Stepwise substitutions in a minibinder against a Listeria booriae Crp/Fnr family transcriptional regulator

Target sequence: MEDSLNRLYETTVLKNNFNNINLFKILSLNKSEKKKIKRKQKINNDNKHLYYINSGKIMTKRNDVIISIHQEGEFVGLNALLDEENTKDEFIVVEDGLVCEFESMEALFTLLSLQEGWIYLLVQEKLRCERLIQNSICIHKNGKEKIKKIFVYLAREFGTATEKGMLLPTSFNRSLIAEYSNVTLKSLKKIIELLALEEWLEINGQKIYIKYDSIQSYV

Starting binder, 69 residues: SLREKIKEIIENIIEFAKENSGNEFFKKAAEIFEEAGKEIEKSPEEDLREVLKEALREALRELPKELNS

The two are predicted to dock like this:
Amino acid sequence: MEDSLNRLYETTVLKNNFNNINLFKILSLNKSEKKKIKRKQKINNDNKHLYYINSGKIMTKRNDVIISIHQEGEFVGLNALLDEENTKDEFIVVEDGLVCEFESMEALFTLLSLQEGWIYLLVQEKLRCERLIQNSICIHKNGKEKIKKIFVYLAREFGTATEKGMLLPTSFNRSLIAEYSNVTLKSLKKIIELLALEEWLEINGQKIYIKYDSIQSYV
Amino acid sequence: SLREKIKEIIENIIEFAKENSGNEFFKKAAEIFEEAGKEIEKSPEEDLREVLKEALREALRELPKELNS
């Protein structure tokens, strides 16, 4: 006879049960006001607030380096729940949308009033750390191979399926991709042209389609 | 009071962790929060939130490393 509670807390299912969408549902029981965000807007990061992205995209930057990009269904500022570290991270809107703002201490005690609420804090912080480590490993490659790995990542995380392949969001312009990849815009444009000639990706104006074969062959 | 609220939170976490102590993480979590409960009893009011947060950070370090594997 299996204990269904024990299965819920196995490591392989923790992230599915304690995700950002469920965390948002818990935190929004008494709060539902959405605030507009506009591309290029800087959202105040005072370590006293966290934000759920209802729509749009927000990047985090430190020392002019993009460290993560977040989209609808995700939080930015979750570290404010456990740590009051002085972070120099900037929250910059990449794509117009809507967010819900939560005060960190109110959110913390709301969550902890639930018997399993503390588990959300731990799982989400661990996943945030793992994502940052994975992204750091991805950008260790050089030149063309780095750009291919980053394009596959962006296509898998943010792309939209089309007949031509995975279409990258149009908010991810060449300048943003170059900045995220830590390459010059000139180098990025040159590599994109080479990849288009190889039919690894397809370009139509500002749109970039990553071919399905290119994603599937890349591990 | 803040002390009573934090004590109740810790007691609820300990209860949950002990009910699931067949899992190694929850066994360790129960130990961590039992020690935090003792620290709450002797800590001044202004330190109580930090005692609770530190216990959460200690439990975080015991969570399995490969949630995504």

The site is a largely helical, hydrophobic surface. In the starting model, binder helix 1 lies against target F109, L112, W118 and I119, and helix 2 brings phenylalanines to target W118 and L122. Helix 3 runs from target M105 and L82 toward K126 and E130.

All structures and binding effects here are computed, not measured, and reflect how a structure prediction model judges the interface. Each step modifies the current lead, the best design up to that point.

Step 1. The substitutions are L to F at position 56 and E to A at position 66, both in helix 3. L56 rests on target L82, while E66 grazes target E130. Evaluation of the pair predicts poorer binding, and the starting design remains the current lead. F56 reaches target L82, L112, W118 and L121, and A66 has no stable partner. However, binder A29 and F33 lose target W118, and binder L52 loses target L112, so the larger ring may displace its neighbors.

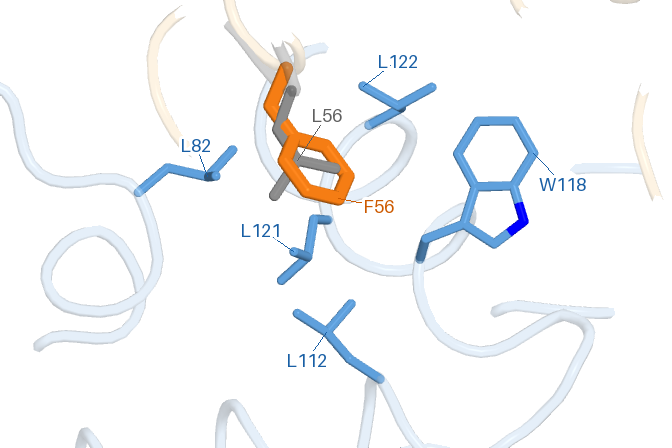
L to F at position 56 near target L82, L112, W118 and L121, with the old side chain gray, the new one orange and target residues blue. Dashes in these pictures mark polar contacts in a single prediction; the text counts only contacts that most of the models share.

Step 2. N to M at position 23 accompanies L to M at position 60. Loop residue N23 skims target Y9, and L60 in helix 3 lies against target L122, E125 and K126. This binder is a comparable predicted hit to the current lead and is not kept. M23 meets target Y9 and E10, while M60 retains L122 and E125 but loses K126. The gain and loss may offset each other.

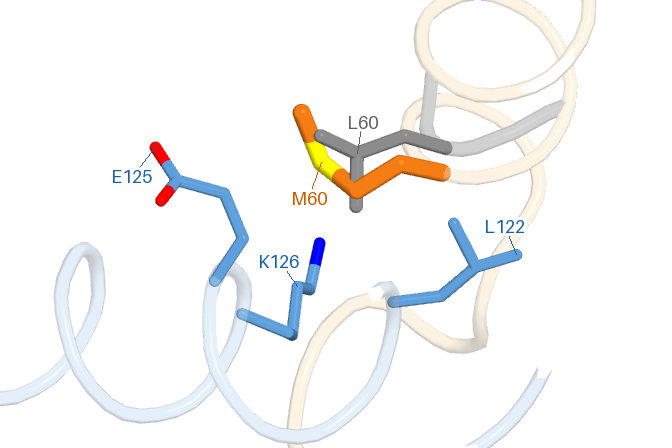
L to M at position 60, beside target L122, E125 and K126.

Step 3. Helix 3 receives L to Y at position 52 and R to N at position 57. L52 contacts target L112, and R57 hydrogen-bonds to the backbone of target L82. Together these yield a far looser predicted binder, which is discarded. The complex cannot be modelled confidently. Asparagine may be too short to reach that backbone, or tyrosine too bulky for the leucine's place.

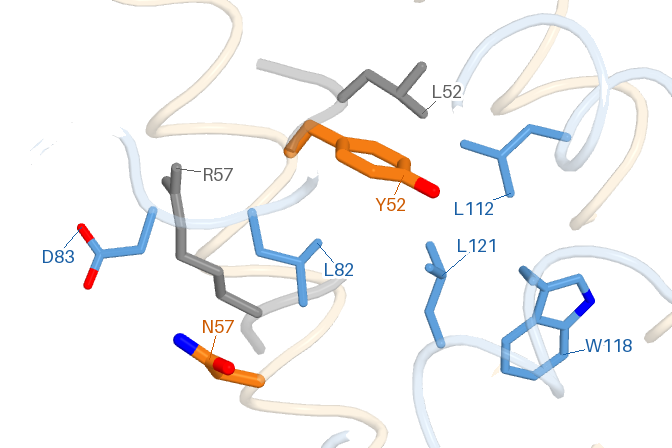
L to Y at position 52 and R to N at position 57, with target L82, D83, L112, W118 and L121.

Step 4. The substitutions are L to V at position 2, in helix 1, and P to L at position 64, in helix 3. L2 brushes target F109, and P64 lightly touches target T11 and K126. With both in place, the binder is expected to bind about as well, so the current lead stands. V2 has no lasting contact, and L64 leans on target K126. Binder N23 gains hydrogen bonds to the backbone of target L5 and N6, without evident benefit.

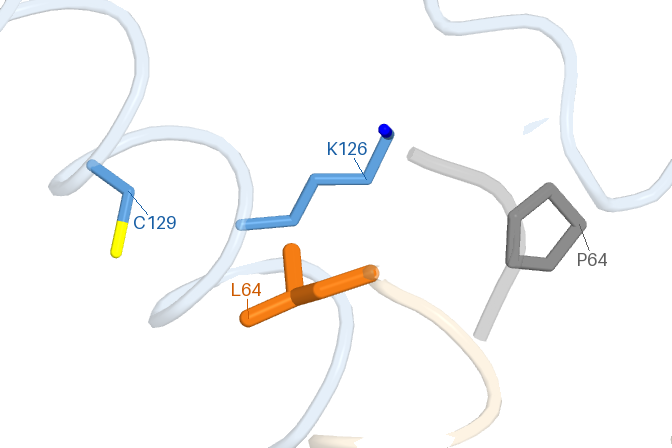
P to L at position 64 near target K126 and C129, with the old binder overlaid on the new pose.

Step 5. N to Q at position 12 comes with P to R at position 64. N12 in helix 1 grazes target Q115, as P64 does target T11 and K126. The pair counts as a winner for predicted binding and is carried into the current lead. Q12 skirts target L112 through Q115. R64 lies on target E125 and C129 and forms a salt bridge with E125, despite the nearby positive charge of target R128. The pose shifts, bringing binder L52, K53 and R57 against target F109, L108 and L82, respectively. This reseating may explain the gain, though neither substitution is tested alone.

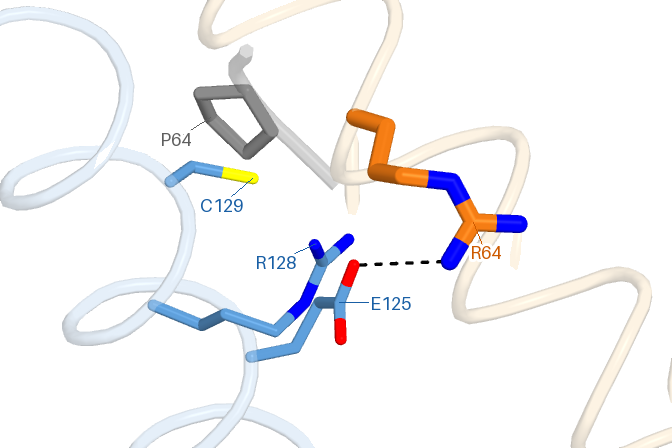
P to R at position 64 near target E125, R128 and C129, with the old binder overlaid on the new pose.

Step 6. The substitutions are E to K at position 15 and R to F at position 57. E15 in helix 1 just reaches target Q115, while R57 both presses on target L82 and bonds to its backbone. Modelling suggests much poorer binding, and both are dropped. No reliable pose emerges. A phenylalanine side chain cannot donate the hydrogen bond, a plausible cause, although the charge reversal may contribute.

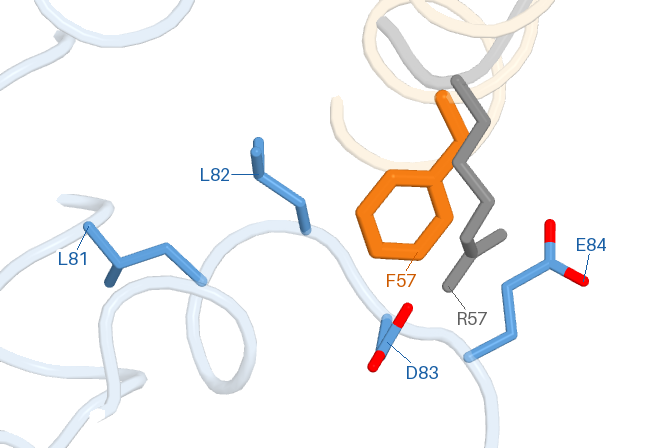
R to F at position 57, beside target L81, L82, D83 and E84.

Step 7. F to Y at position 16 is paired with R to H at position 57. F16 in helix 1 sits against target E116, W118 and I119, and R57 holds target L82. The variant is a far weaker predicted hit than the current lead and is set aside. Its placement is too uncertain to assign contacts. Histidine lacks arginine's reach, and the tyrosine hydroxyl may fit poorly, so either could be responsible.

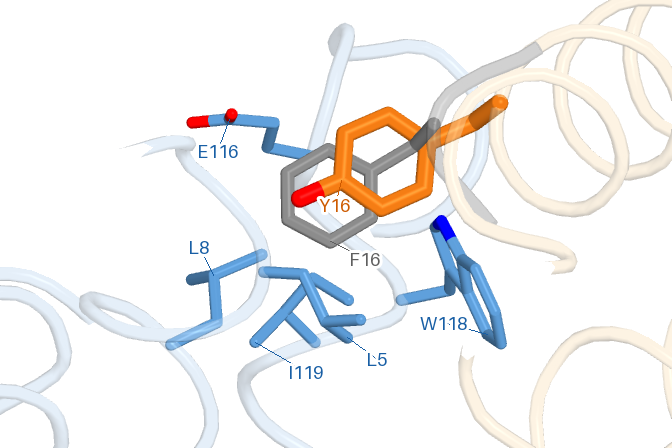
F to Y at position 16, among target L5, L8, E116, W118 and I119.

Step 8. Helix 3 takes R to L at position 49 and R to S at position 64. R49 contacts target F109, and R64 touches target C129 and pairs with E125. These yield a binder predicted to match the current lead, which is retained. L49 covers target M105 and F109, whereas S64 only brushes target K126. The salt bridge appears dispensable, unless the leucine's packing compensates for its loss.

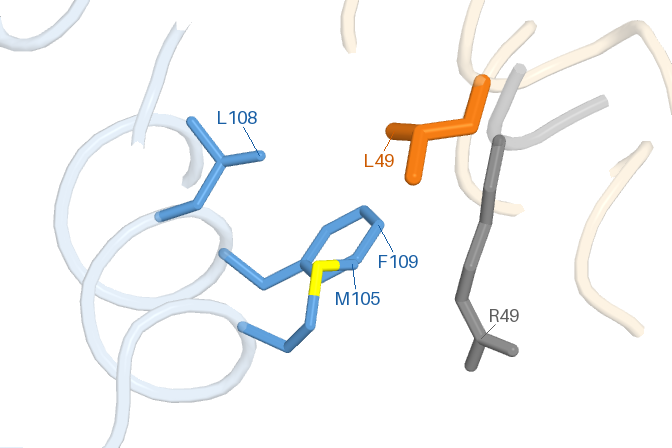
R to L at position 49, beside target M105, L108 and F109.

Step 9. The substitutions are N to Y at position 23 and E to R at position 50. In the current lead, N23 hydrogen-bonds to target E10, and E50 in helix 3 sits near the similarly charged target E84. With these in place, the binder is expected to bind far worse and is rejected. Y23 grazes target D3, and R50 finds no stable partner. Losing the hydrogen bond may matter, but methionine at position 23 appears tolerated in step 2, so the contacts do not fully explain the drop.

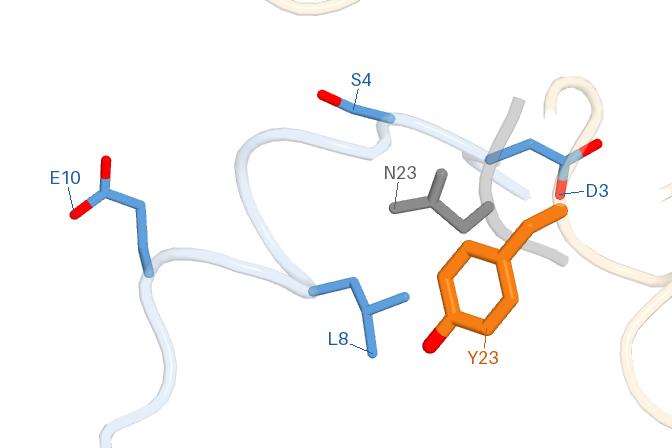
N to Y at position 23, near target D3, S4, L8 and E10.

Step 10. K to Q at position 5, in helix 1, joins E to A at position 66. Neither old residue touches the target consistently in the current lead. The computed verdict is a win for binding, and this variant becomes the current lead. Q5 settles on target F109, A66 stays free, and binder F26 gains target L8. A neutral side chain may suit the aromatic surface better than lysine, but removing the glutamate could also help.

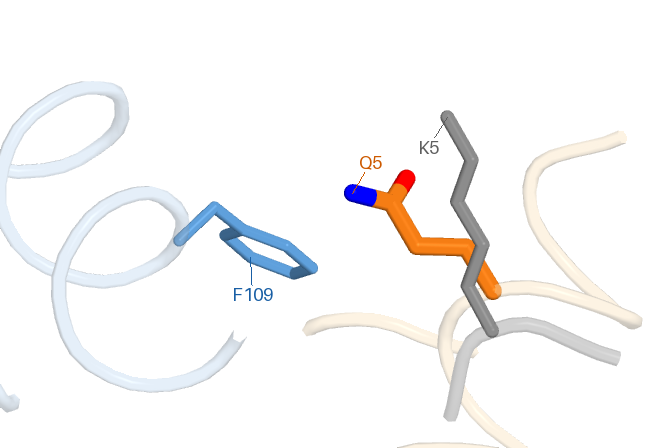
K to Q at position 5, beside target F109.

Step 11. The substitutions are F to Y at position 16 and S to Q at position 69. F16 rests on target E116, W118 and I119, while the terminal S69 has no regular partner. Evaluation predicts much poorer binding, leaving the current lead in place. Y16 contacts target Q115, E116 and I119 and hydrogen-bonds to E116, but leaves W118. Q69 remains free, and binder F25 trades target L122 for W118. The hydroxyl may draw the ring out of its hydrophobic seat, at a cost the new bond does not repay.

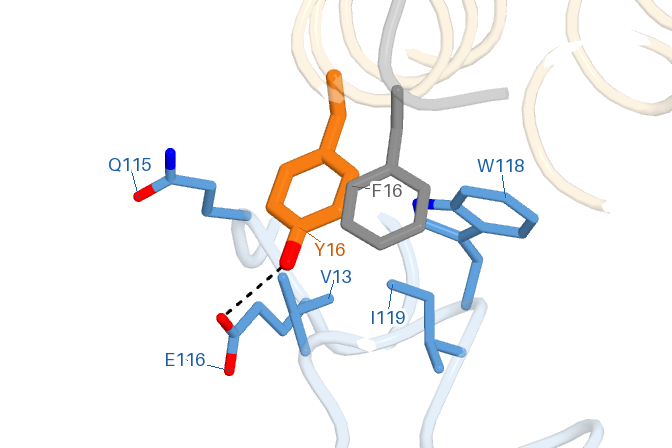
F to Y at position 16, with target Q115, E116, W118 and I119.

Step 12. I to M at position 9 accompanies S to Q at position 69. I9 in helix 1 lies on target F109 and L112, and S69 is unengaged. This binder is a comparable predicted hit and is not adopted. M9 keeps both partners, as might be expected of another hydrophobic side chain, and Q69 stays free. The apparent tolerance of Q69 points to the tyrosine as the main liability in step 11.

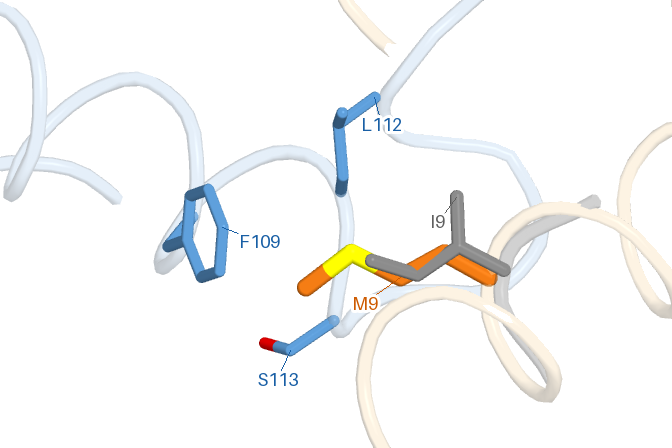
I to M at position 9, beside target F109, L112 and S113.

Step 13. Helix 1 receives I to M at position 9 and A to S at position 17. I9 contacts target F109 and L112, while A17 has no persistent contact. The pair yields a binder computed to be about equivalent, and the current lead is unchanged. M9 again preserves the packing, and S17 only skims target W118. Methionine seems an adequate substitute with no advantage.

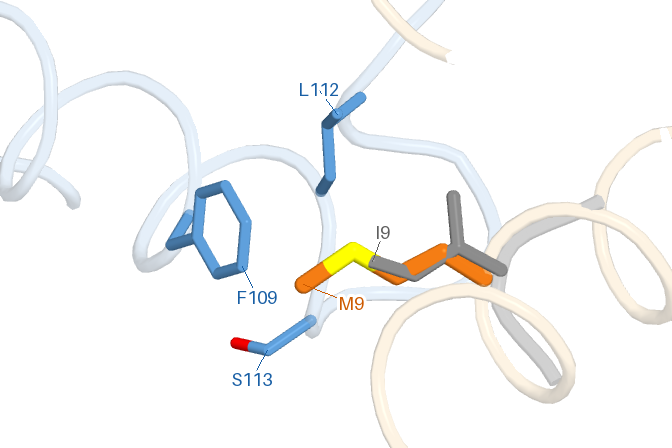
I to M at position 9, shown with target F109, L112 and S113.

Step 14. The substitutions are Q to F at position 5 and K to D at position 53. Q5 touches target F109, and K53 in helix 3 lies across target L82 and L108. With both in place, the binder is predicted to bind far worse and is discarded. No dependable pose is available. Aspartate lacks lysine's long aliphatic stem and may be repelled by target D83, although the bulk of F5 cannot be excluded as a cause.

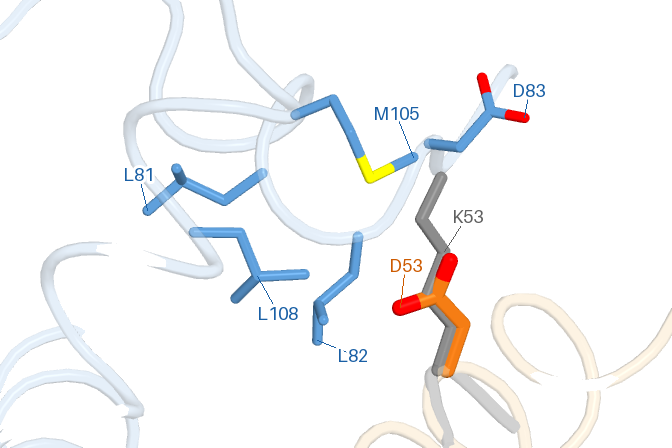
K to D at position 53 near target L82, D83 and L108, with the variant overlaid on the earlier design's pose.

Step 15. Helix 3 takes L to M at position 63 and L to F at position 67. L63 contacts target L122 and E125, and L67 contacts target K126 and C129. The pair counts as a loss for predicted binding and is not kept. M63 adds target K126, while F67 leaves it and lies on target C129, E130 and I133. Binder F26 loses target L5. The replacements may disturb the fit, but the contacts give no clear cause.

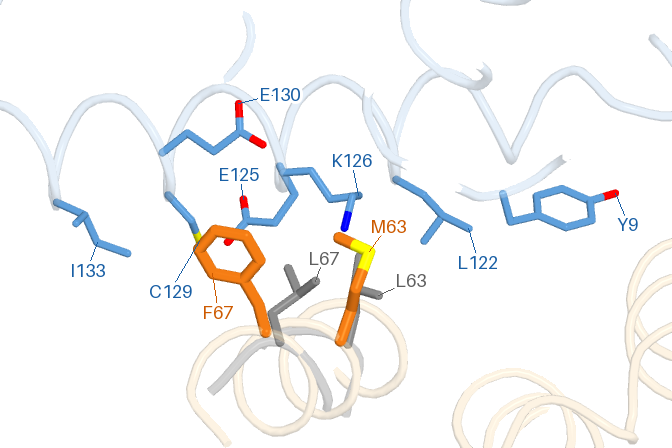
L to M at position 63 and L to F at position 67, along target L122, E125, K126, C129, E130 and I133.

Step 16. I to T at position 9 comes with R to Q at position 57. I9 sits on target F109 and L112, and R57 lies against target L82 and bonds to its backbone. Modelling suggests much poorer binding, so the current lead stands. The binder cannot be placed with confidence. Threonine offers less hydrophobic surface, and glutamine is shorter than arginine and uncharged, so both may contribute.

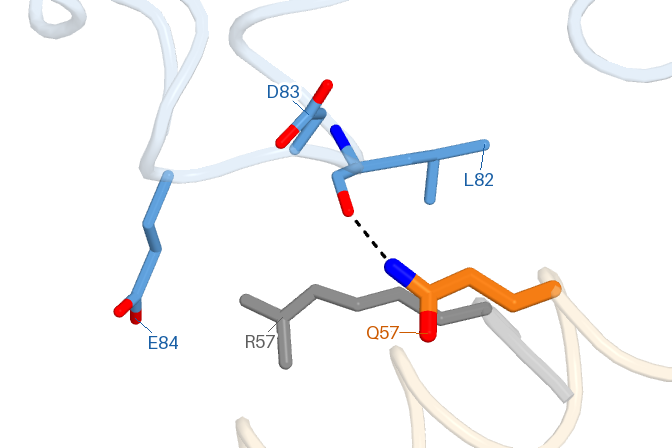
R to Q at position 57, beside target L82, D83 and E84.

The best design overall comes from step 10. It carries K to Q at position 5, N to Q at position 12, P to R at position 64 and E to A at position 66. It is predicted to bind far better than the start, with a confidently modelled interface.

Final binder: SLREQIKEIIEQIIEFAKENSGNEFFKKAAEIFEEAGKEIEKSPEEDLREVLKEALREALRELRKALNS

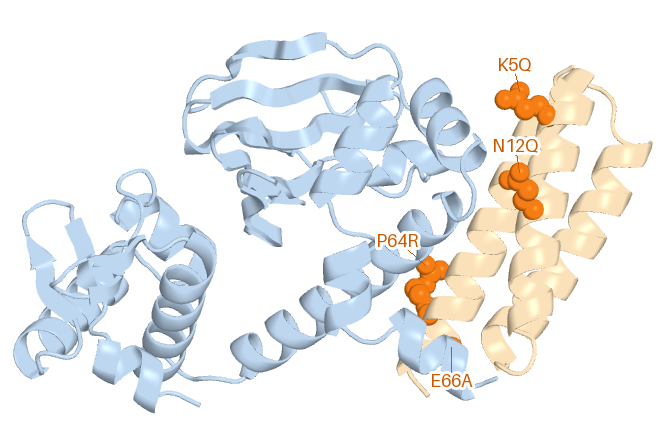
The final complex, with the target pale blue, the binder pale orange and side chains that differ from the start as orange spheres.

The predictions favor a broad hydrophobic face of closely fitting side chains. Binder I6, I9 and L52 cover the patch formed by target F109 and L112, with Q5 at its edge and methionine acceptable at position 9. Binder I13, F16, F25 and F26 cover the area around target W118 and L122, and position 16 appears to need a ring without a hydroxyl. Leucines suit binder positions 56, 60, 63 and 67, though methionine seems tolerated at 60.

Near target L82, the predictions favor the long, positive side chains of binder K53 and R57, with R57 reaching the target backbone. Every variant replacing R57 has far poorer predicted binding, although each carries a second substitution. Binder Q12 with R64, and Q5 with A66, are favored as pairs, but the R64 salt bridge appears optional. As far as paired substitutions can show, the predictions argue against aromatic residues in place of binder L52, L56 or L67, an acidic residue at position 53, and a small polar residue at position 9.